Reshaping a nanobody against the Glomeromycetes protein 10841_t:CDS:1

The starting design is a nanobody lying against a mostly helical surface of 10841_t:CDS:1, a Glomeromycetes protein. All structures and binding outcomes here are predictions from a modelled interface, not measurements.

Target sequence, possibly one domain of the protein: MKTTKTDHLVALLRNWFFKKKKLELRNLEQELKAYQHNLNNPKIELEEYEKQCLLNKIKISERKIGNCKDELAENEKEFENEKRELCLRLAYERKDLEPFLRESEH

Starting binder: EVQLLESGGGLVQPGGSLRLSCAASGRTISGDDLAWFRQAPGKERELVSEIDTDGDTAYADSVKGRFTISRDNSKNTLYLQMNSLKPEDTAVYYCNANILNGLNLTFYWGQGTLVTVSS

Structure prediction before any mutation:
Amino acid sequence: MKTTKTDHLVALLRNWFFKKKKLELRNLEQELKAYQHNLNNPKIELEEYEKQCLLNKIKISERKIGNCKDELAENEKEFENEKRELCLRLAYERKDLEPFLRESEH
Amino acid sequence: EVQLLESGGGLVQPGGSLRLSCAASGRTISGDDLAWFRQAPGKERELVSEIDTDGDTAYADSVKGRFTISRDNSKNTLYLQMNSLKPEDTAVYYCNANILNGLNLTFYWGQGTLVTVSS
């Protein structure tokens, strides 16, 4: 039962981090759209130095979005590896028990 | 009402250092993107450096490696550490806070502090 408890705790922590990262990504994408709106809307009057500030914000937002997407992909990859490893361990444990089970069938 | 007050300007020799401060009142700026701009005589105002709410920074190429922007949210204050100052850095330095509310971006400005770099 100890390994089952640990597996459940790991799954909870992974889900929490994954959910948090998805929310962060959504917020960053909404911010990027707002900066682009201010830069591209002809009814919004900006001084040239204010436009430069917006261009920098867009660059930073695009970098943060890329980093977030990379972290989500990496977390998904780690989850698949852990799942594969667990499946292999369970299959191996069944093989260790098989000789004893066959012996008891007599 | 947001009020931004710059301080720390003055006369300094080339190669010297200054630290600018920008104290904010009327709102907590911890949720704002902050920046320093400067305007040399006869020139257009230009972005020097900026720092966002996450602490990510950007610098104009002309100051990169010499200037460091920072913020202290507990003191509601923005800083600019200026090292290895050059005569070309002579300008009025302006503190800026910019706020995104929905789709609307608003810029708030201080009155400026004069930095003169001369031998």

Numbering runs sequentially along each chain, not by an antibody scheme. Binder D33 in CDR1 forms a salt bridge with target K57. In CDR2, binder D52, D54 and D56 pair with target K64, D56 also reaches target R63, and binder E50 hydrogen-bonds to target N56.

In CDR3, binder N98 hydrogen-bonds to target K57, while binder L100, L103, L105 and F107 cover the surface around target A34, N38, C53 and L54. Binder framework residues F37, R45 and W109 gather around target Y49. Each candidate makes replacements in the incumbent, the best binder so far.

Problem: What follows from D to N at position 33 and D to K at position 56?

Solution: The candidate is predicted to bind worse. It has no reliable pose, but both replacements remove acids paired with basic target residues, and the new lysine may be repelled by target R63 and K64.

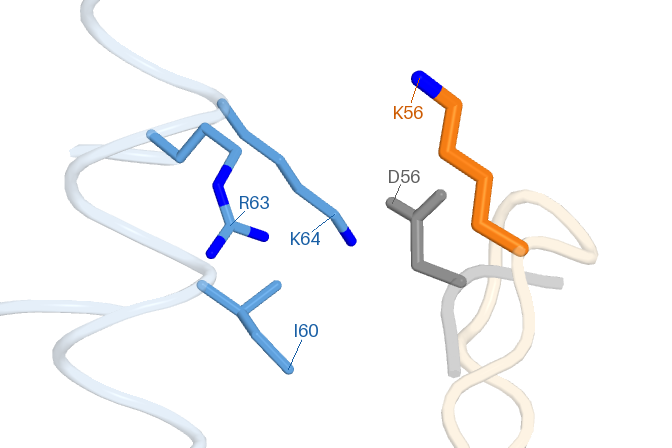
D to K at position 56 is shown near target I60, R63 and K64, with the old side chain gray, the new one orange and target residues blue. These views use one predicted model apiece and draw its polar contacts as dashes; some don't hold up in repeat predictions, and the text doesn't count them.

Problem: How does the binder fare with D to E at position 56, L to M at 103, N to D at 104 and F to L at 107?

Solution: The set is predicted to impair binding. The new contacts are uncertain, though a smaller leucine might cover target E50 and C53 less fully than binder F107 does.

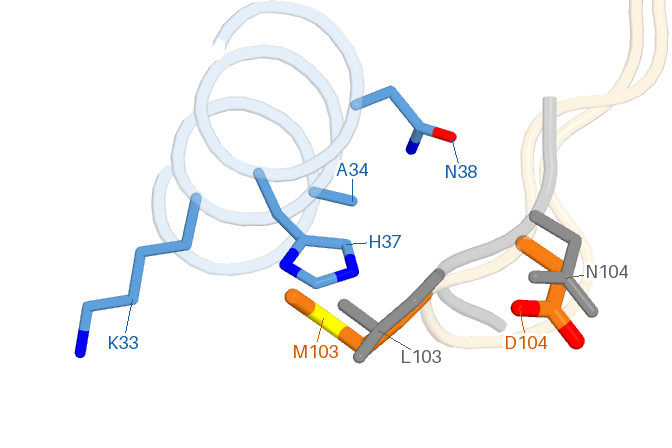
L to M at position 103 and N to D at 104 appear beside target A34, H37 and N38.

Problem: What about D to I at position 33, D to N at 56, L to K at 105 and F to W at 107?

Solution: A weaker binder is expected. Its placement is unresolved; plausible costs are the removal of salt-bridging acids and a charge where binder L105 meets target L54.

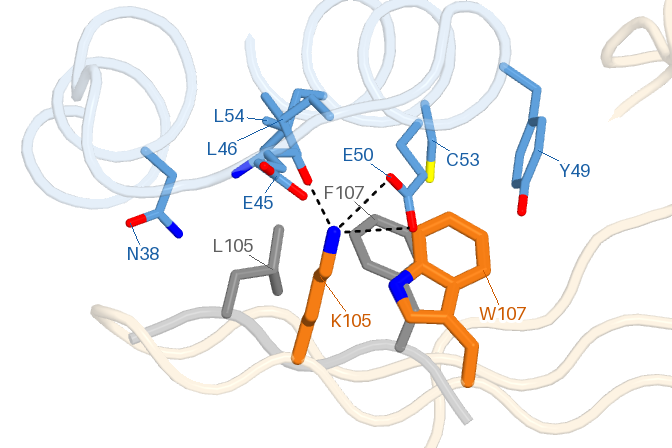
F to W at position 107 and L to K at 105 are drawn with target N38, E50, C53 and L54.

Problem: What is the effect of N to Q at position 98 and L to N at 103?

Solution: The modelled interface improves, and this candidate becomes the incumbent. The longer binder Q98 keeps the hydrogen bond to target K57 and also rests against it, as binder L105 now does. Binder N103 retains the backbone hydrogen bond to target N38 but gives up packing against target A34 and H37, and binder L100 leaves target Y35. Closer enclosure of the lysine may outweigh those losses.

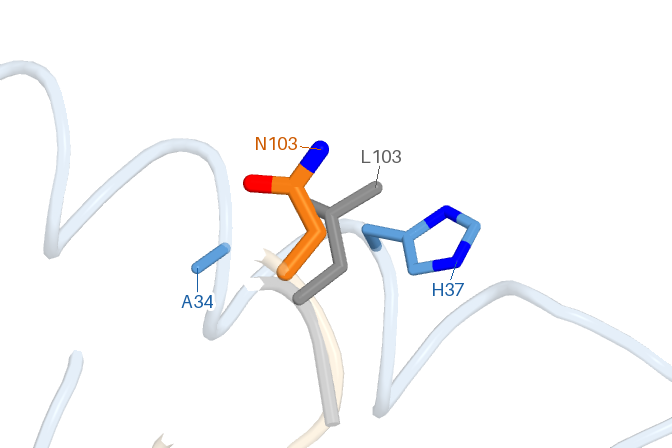
L to N at position 103 is shown with target A34 and H37.

Problem: What happens with E to F at position 50, D to Q at 56, Q to S at 98 and F to H at 107?

Solution: The combination is predicted to be severely damaging. No dependable pose emerges, but serine may be too short to reproduce the hold of binder Q98 on target K57.

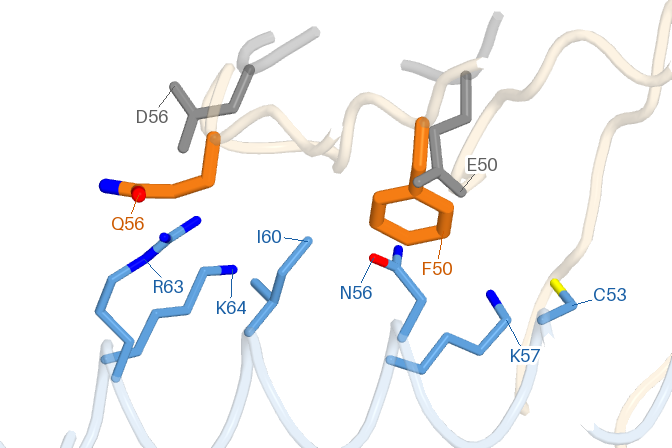
E to F at position 50 and D to Q at 56 appear with target C53, N56, K57 and K64.

Problem: How do L to Y at position 100 and L to D at 105 affect binding?

Solution: Predicted binding is far worse. The geometry is uncertain, but binder L105 lies against target N38, L54 and K57, and an aspartate there could pay heavily for shedding its water.

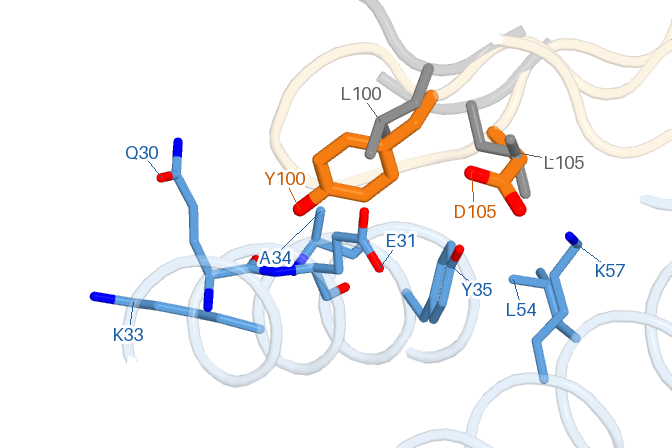
L to D at position 105 and L to Y at 100 are laid onto the incumbent's pose near target A34, Y35, L54 and K57.

Problem: What comes of D to E at position 52, D to A at 56, L to F at 100 and L to Y at 105?

Solution: A much weaker binder is expected. Rings replacing the leucines may crowd the surface around target A34 and L54, although there is no trustworthy pose to confirm this.

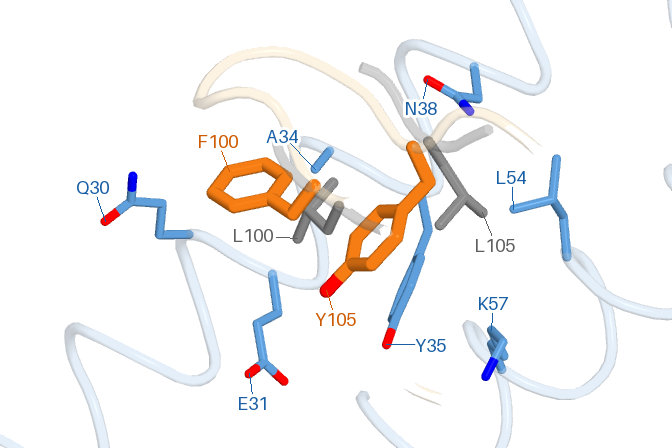
L to Y at position 105 and L to F at 100 are drawn beside target A34, Y35, N38 and L54.

Problem: What results from A to W at position 58, N to L at 103, L to I at 105 and F to W at 107?

Solution: These replacements are predicted to be advantageous, and all are carried forward. Where alanine has no lasting contact, binder W58 covers target N56 and I60 and hydrogen-bonds to the former. Binder L103 lies against target K33, A34 and H37. Binder I105 trades target L54 and K57 for Y35, while the larger W107 takes up target L54. Binder E50 also gains a salt bridge to target K57, though binder Q98 stops packing there. Broader nonpolar coverage probably helps, but no single replacement can be credited.

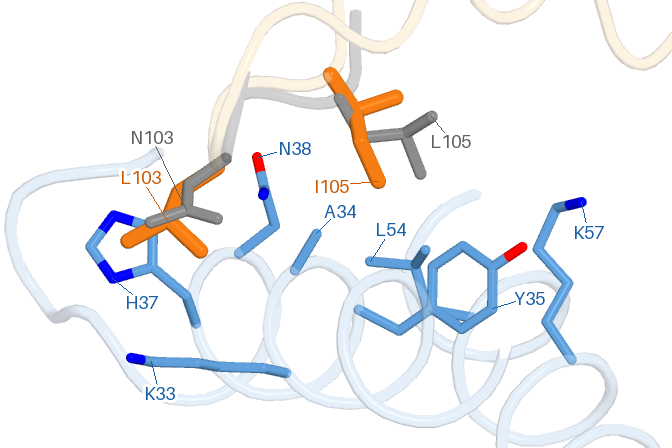
L to I at position 105 and N to L at 103 appear among target K33, A34, Y35, H37 and N38.

Problem: How does the incumbent respond to D to E at position 33, Q to D at 98, G to D at 102 and I to A at 105?

Solution: The modelled interface deteriorates sharply, leaving no clear pose. Alanine may lose the packing of binder I105 against target Y35 and N38, and the binder's partners for target K57 at positions 33 and 98 change too.

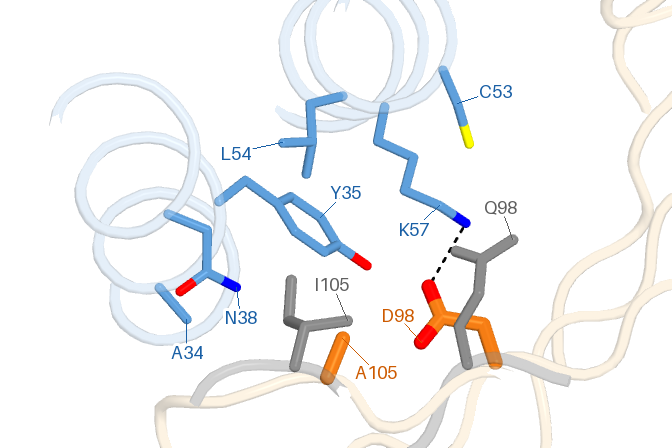
I to A at position 105 and Q to D at 98 are shown with target Y35, N38 and K57.

Problem: What do D to G at position 33 and W to Y at 107 do together?

Solution: They are predicted to impair binding greatly. The candidate cannot be placed reliably, but glycine cannot form the salt bridge to target K57, and tyrosine offers less surface to target E50, C53 and L54.

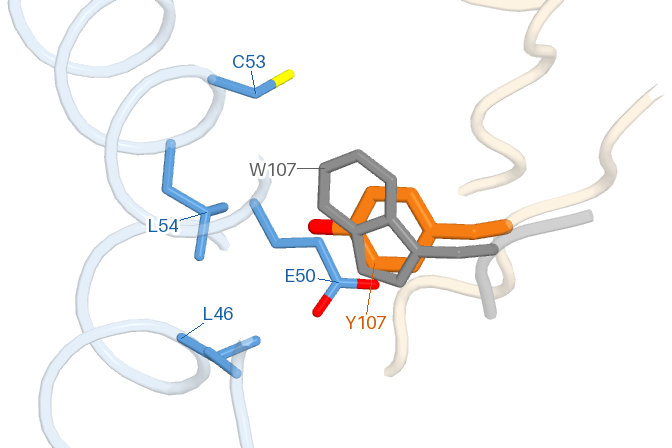
W to Y at position 107 is drawn with target L46, E50, C53 and L54.

Problem: What about E to I at position 50, G to R at 102, L to M at 103 and I to Y at 105?

Solution: This candidate is predicted to bind far worse. Its contacts are unresolved, so the cause stays open; one possibility is that tyrosine fits poorly beside target Y35 and N38.

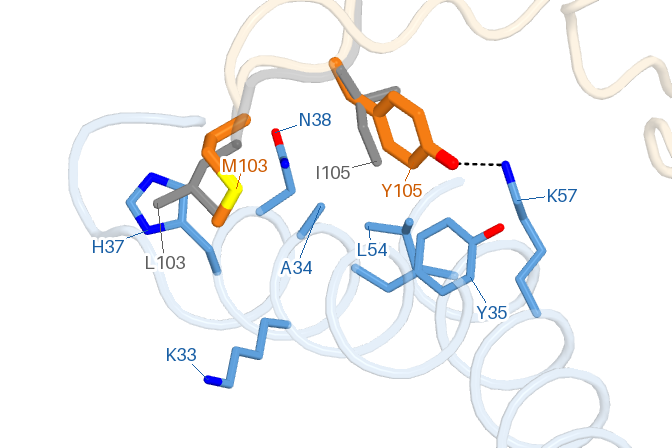
L to M at position 103 and I to Y at 105 appear near target A34, Y35, H37 and N38.

Problem: What follows from E to D at position 50, D to R at 52, L to F at 100 and I to P at 105?

Solution: The set is predicted to be very damaging. Without a settled pose, chemistry only suggests causes: arginine brings positive charge near target K64, and proline constrains a stretch of backbone that hydrogen-bonds to target N38.

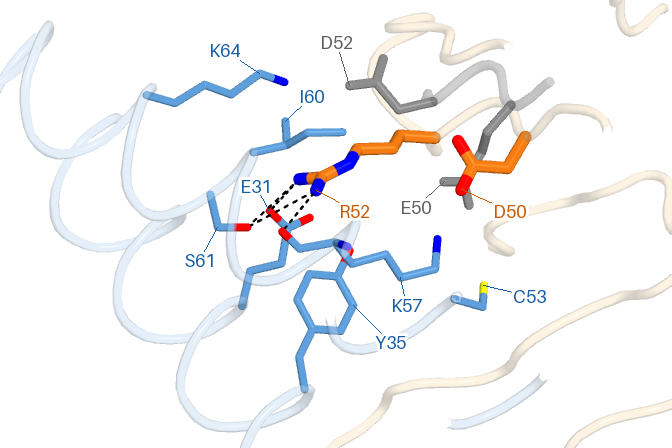
D to R at position 52 and E to D at 50 are shown with target K57, I60 and K64.

Problem: How does a candidate fare with D to G at position 33, L to F at 100, L to V at 103 and W to F at 107?

Solution: The modelled interface deteriorates. Target K57 loses its salt bridges to binder positions 33 and 50, binder V103 keeps only the backbone bond to target N38, and binder F107 exchanges target L54 for L46. New contacts, including binder F100 against target Y35, apparently do not compensate.

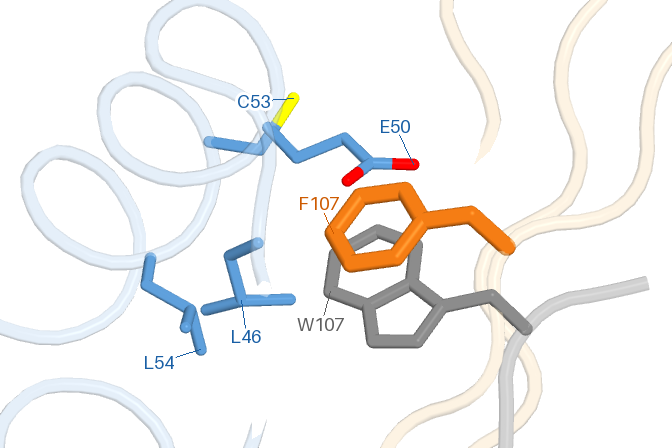
W to F at position 107 appears beside target L46, E50, C53 and L54.

Problem: What is the effect of L to F at position 103 and I to V at 105?

Solution: The pair is predicted to bind worse. Both positions keep the same target partners, so their contacts do not explain the result. Elsewhere, binder W58 slips off target I60, while binder Q98 regains packing against target K57.

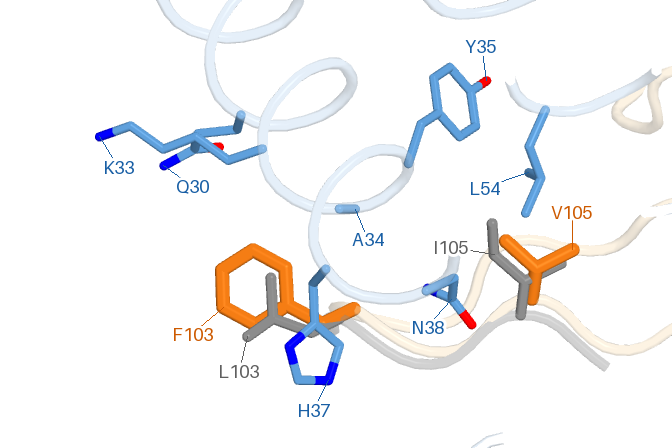
L to F at position 103 and I to V at 105 are drawn with target K33, A34, Y35, H37 and N38.

Problem: What happens with D to N at position 33 and E to I at 50?

Solution: The replacements are predicted to be tolerated, with binding about unchanged, and the incumbent stays. The salt bridges to target K57 disappear, but binder N33 hydrogen-bonds to target Y35 and K57, and binder I50 meets target C53. Neutral hydrogen bonds and packing seem able to stand in for charge pairing here.

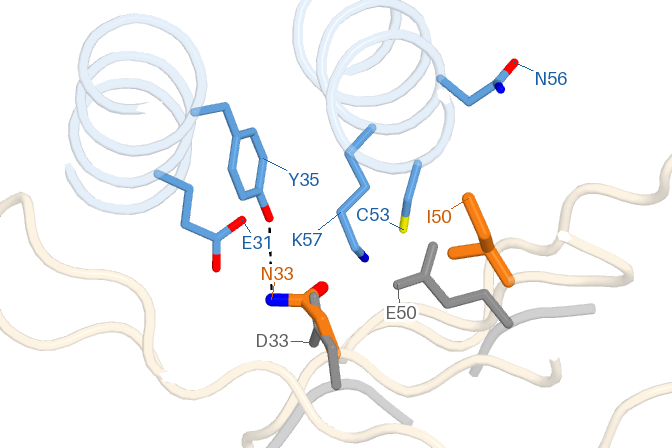
E to I at position 50 and D to N at 33 are shown near target Y35, C53 and K57.

Problem: What comes of D to I at position 33 and I to Y at 105?

Solution: A far weaker binder is expected. Binder I33 only grazes target K57 and offers its charge no polar partner. Binder Y105 extends to target L54 and K57, but binder W107 loses target L54, and binder W58 loses its hydrogen bond to target N56. The tyrosine may gain its contacts at a neighbor's expense.

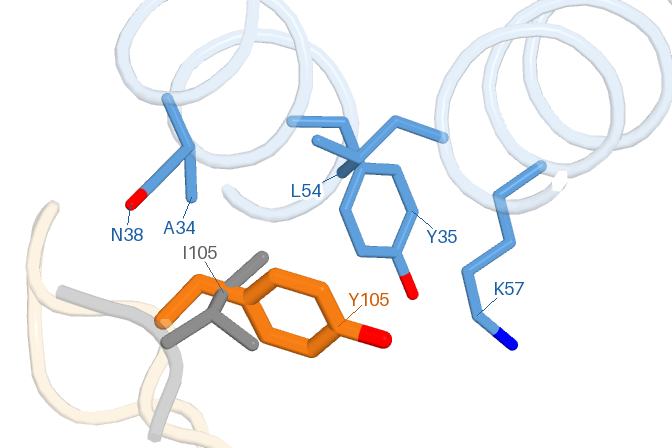
I to Y at position 105 appears among target Y35, N38, L54 and K57.

Problem: What results from D to I at position 56, G to P at 102, L to S at 103 and N to S at 104?

Solution: The modelled interface deteriorates greatly. Binder I56 touches target I60 and K64 but cannot form the salt bridge. Binder S103 loses both the leucine's packing against target K33, A34 and H37 and the backbone bond to target N38, suggesting a loosened CDR3.

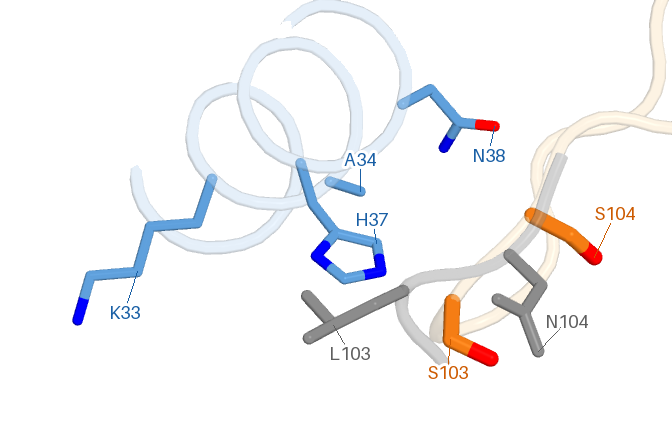
L to S at position 103 and N to S at 104 are drawn with target K33, A34, H37 and N38.

Problem: How do N to L at position 104 and W to Y at 107 affect binding?

Solution: They are predicted to be strongly damaging. Binder Y107 keeps target E50 but loses C53 and L54, and binder W58 shifts from target I60 to Q52. Binder N104 only brushes the target beforehand, so the ring change is the likelier cause, though it is not isolated.

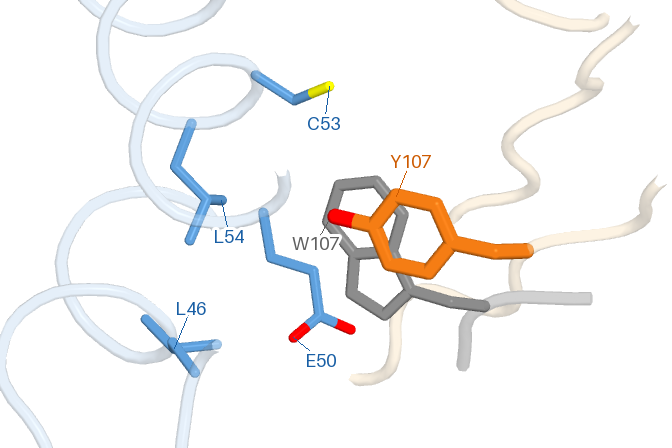
W to Y at position 107 is shown beside target L46, E50, C53 and L54.

Problem: What about G to S at position 31, E to Y at 50, D to M at 52 and N to R at 101?

Solution: The candidate is predicted to bind better and becomes the incumbent. Binder Y50 lies against target K57 without the former salt bridge and hydrogen-bonds to target N56, a bond that binder W58 gives up. Binder M52 loses the salt bridge to target K64, and binder S31 and R101 make no persistent contact. Elsewhere, binder N104 gains a hydrogen bond to target H37, and binder W107 reaches target L46. Tyrosine's combination of ring and hydroxyl may suit this site, but the gain belongs to the whole set.

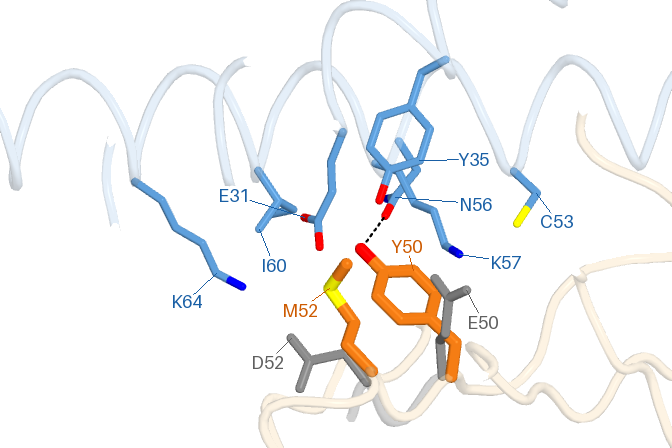
E to Y at position 50 and D to M at 52 appear with target Y35, N56, K57 and K64.

This last candidate is the best overall. It is predicted to bind far better than the starting design, with moderate confidence in its modelled interface.

Final binder: EVQLLESGGGLVQPGGSLRLSCAASGRTISSDDLAWFRQAPGKERELVSYIMTDGDTWYADSVKGRFTISRDNSKNTLYLQMNSLKPEDTAVYYCNAQILRGLNITWYWGQGTLVTVSS

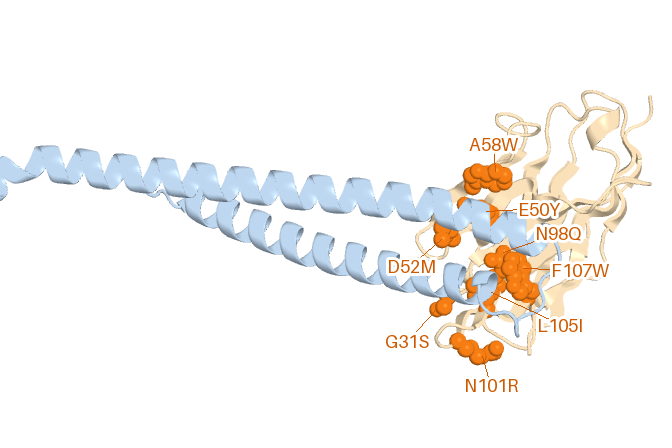
The whole final complex shows the target in pale blue and the binder in pale orange, with side chains that differ from the start as orange spheres.

Against this target, the predictions favor broad, well-fitted packing. That means tryptophan at binder position 107 over target L46, E50, C53 and L54, and tryptophan at binder position 58 over target N56 and I60. Medium-sized aliphatic side chains, binder L103 and I105, suit the helix from target K33 to N38, with backbone hydrogen bonds to the latter. Binder L100 covers target A34, and the unvaried binder F37, R45 and W109 surround target Y49.

The predictions also favor polar partners for the target's lysines: binder D33 and Q98 at target K57, with binder Y50 alongside, and binder D54 and D56 at target K64. Not every acid is needed, since those at binder positions 50 and 52 can go and asparagine at 33 is tolerated in one pairing. Because replacements come in groups, the cautions are inferences: avoid glycine or isoleucine at binder position 33, loss of the aspartate at 56, charged, aromatic, small or proline residues at 105, and side chains smaller than tryptophan at 107.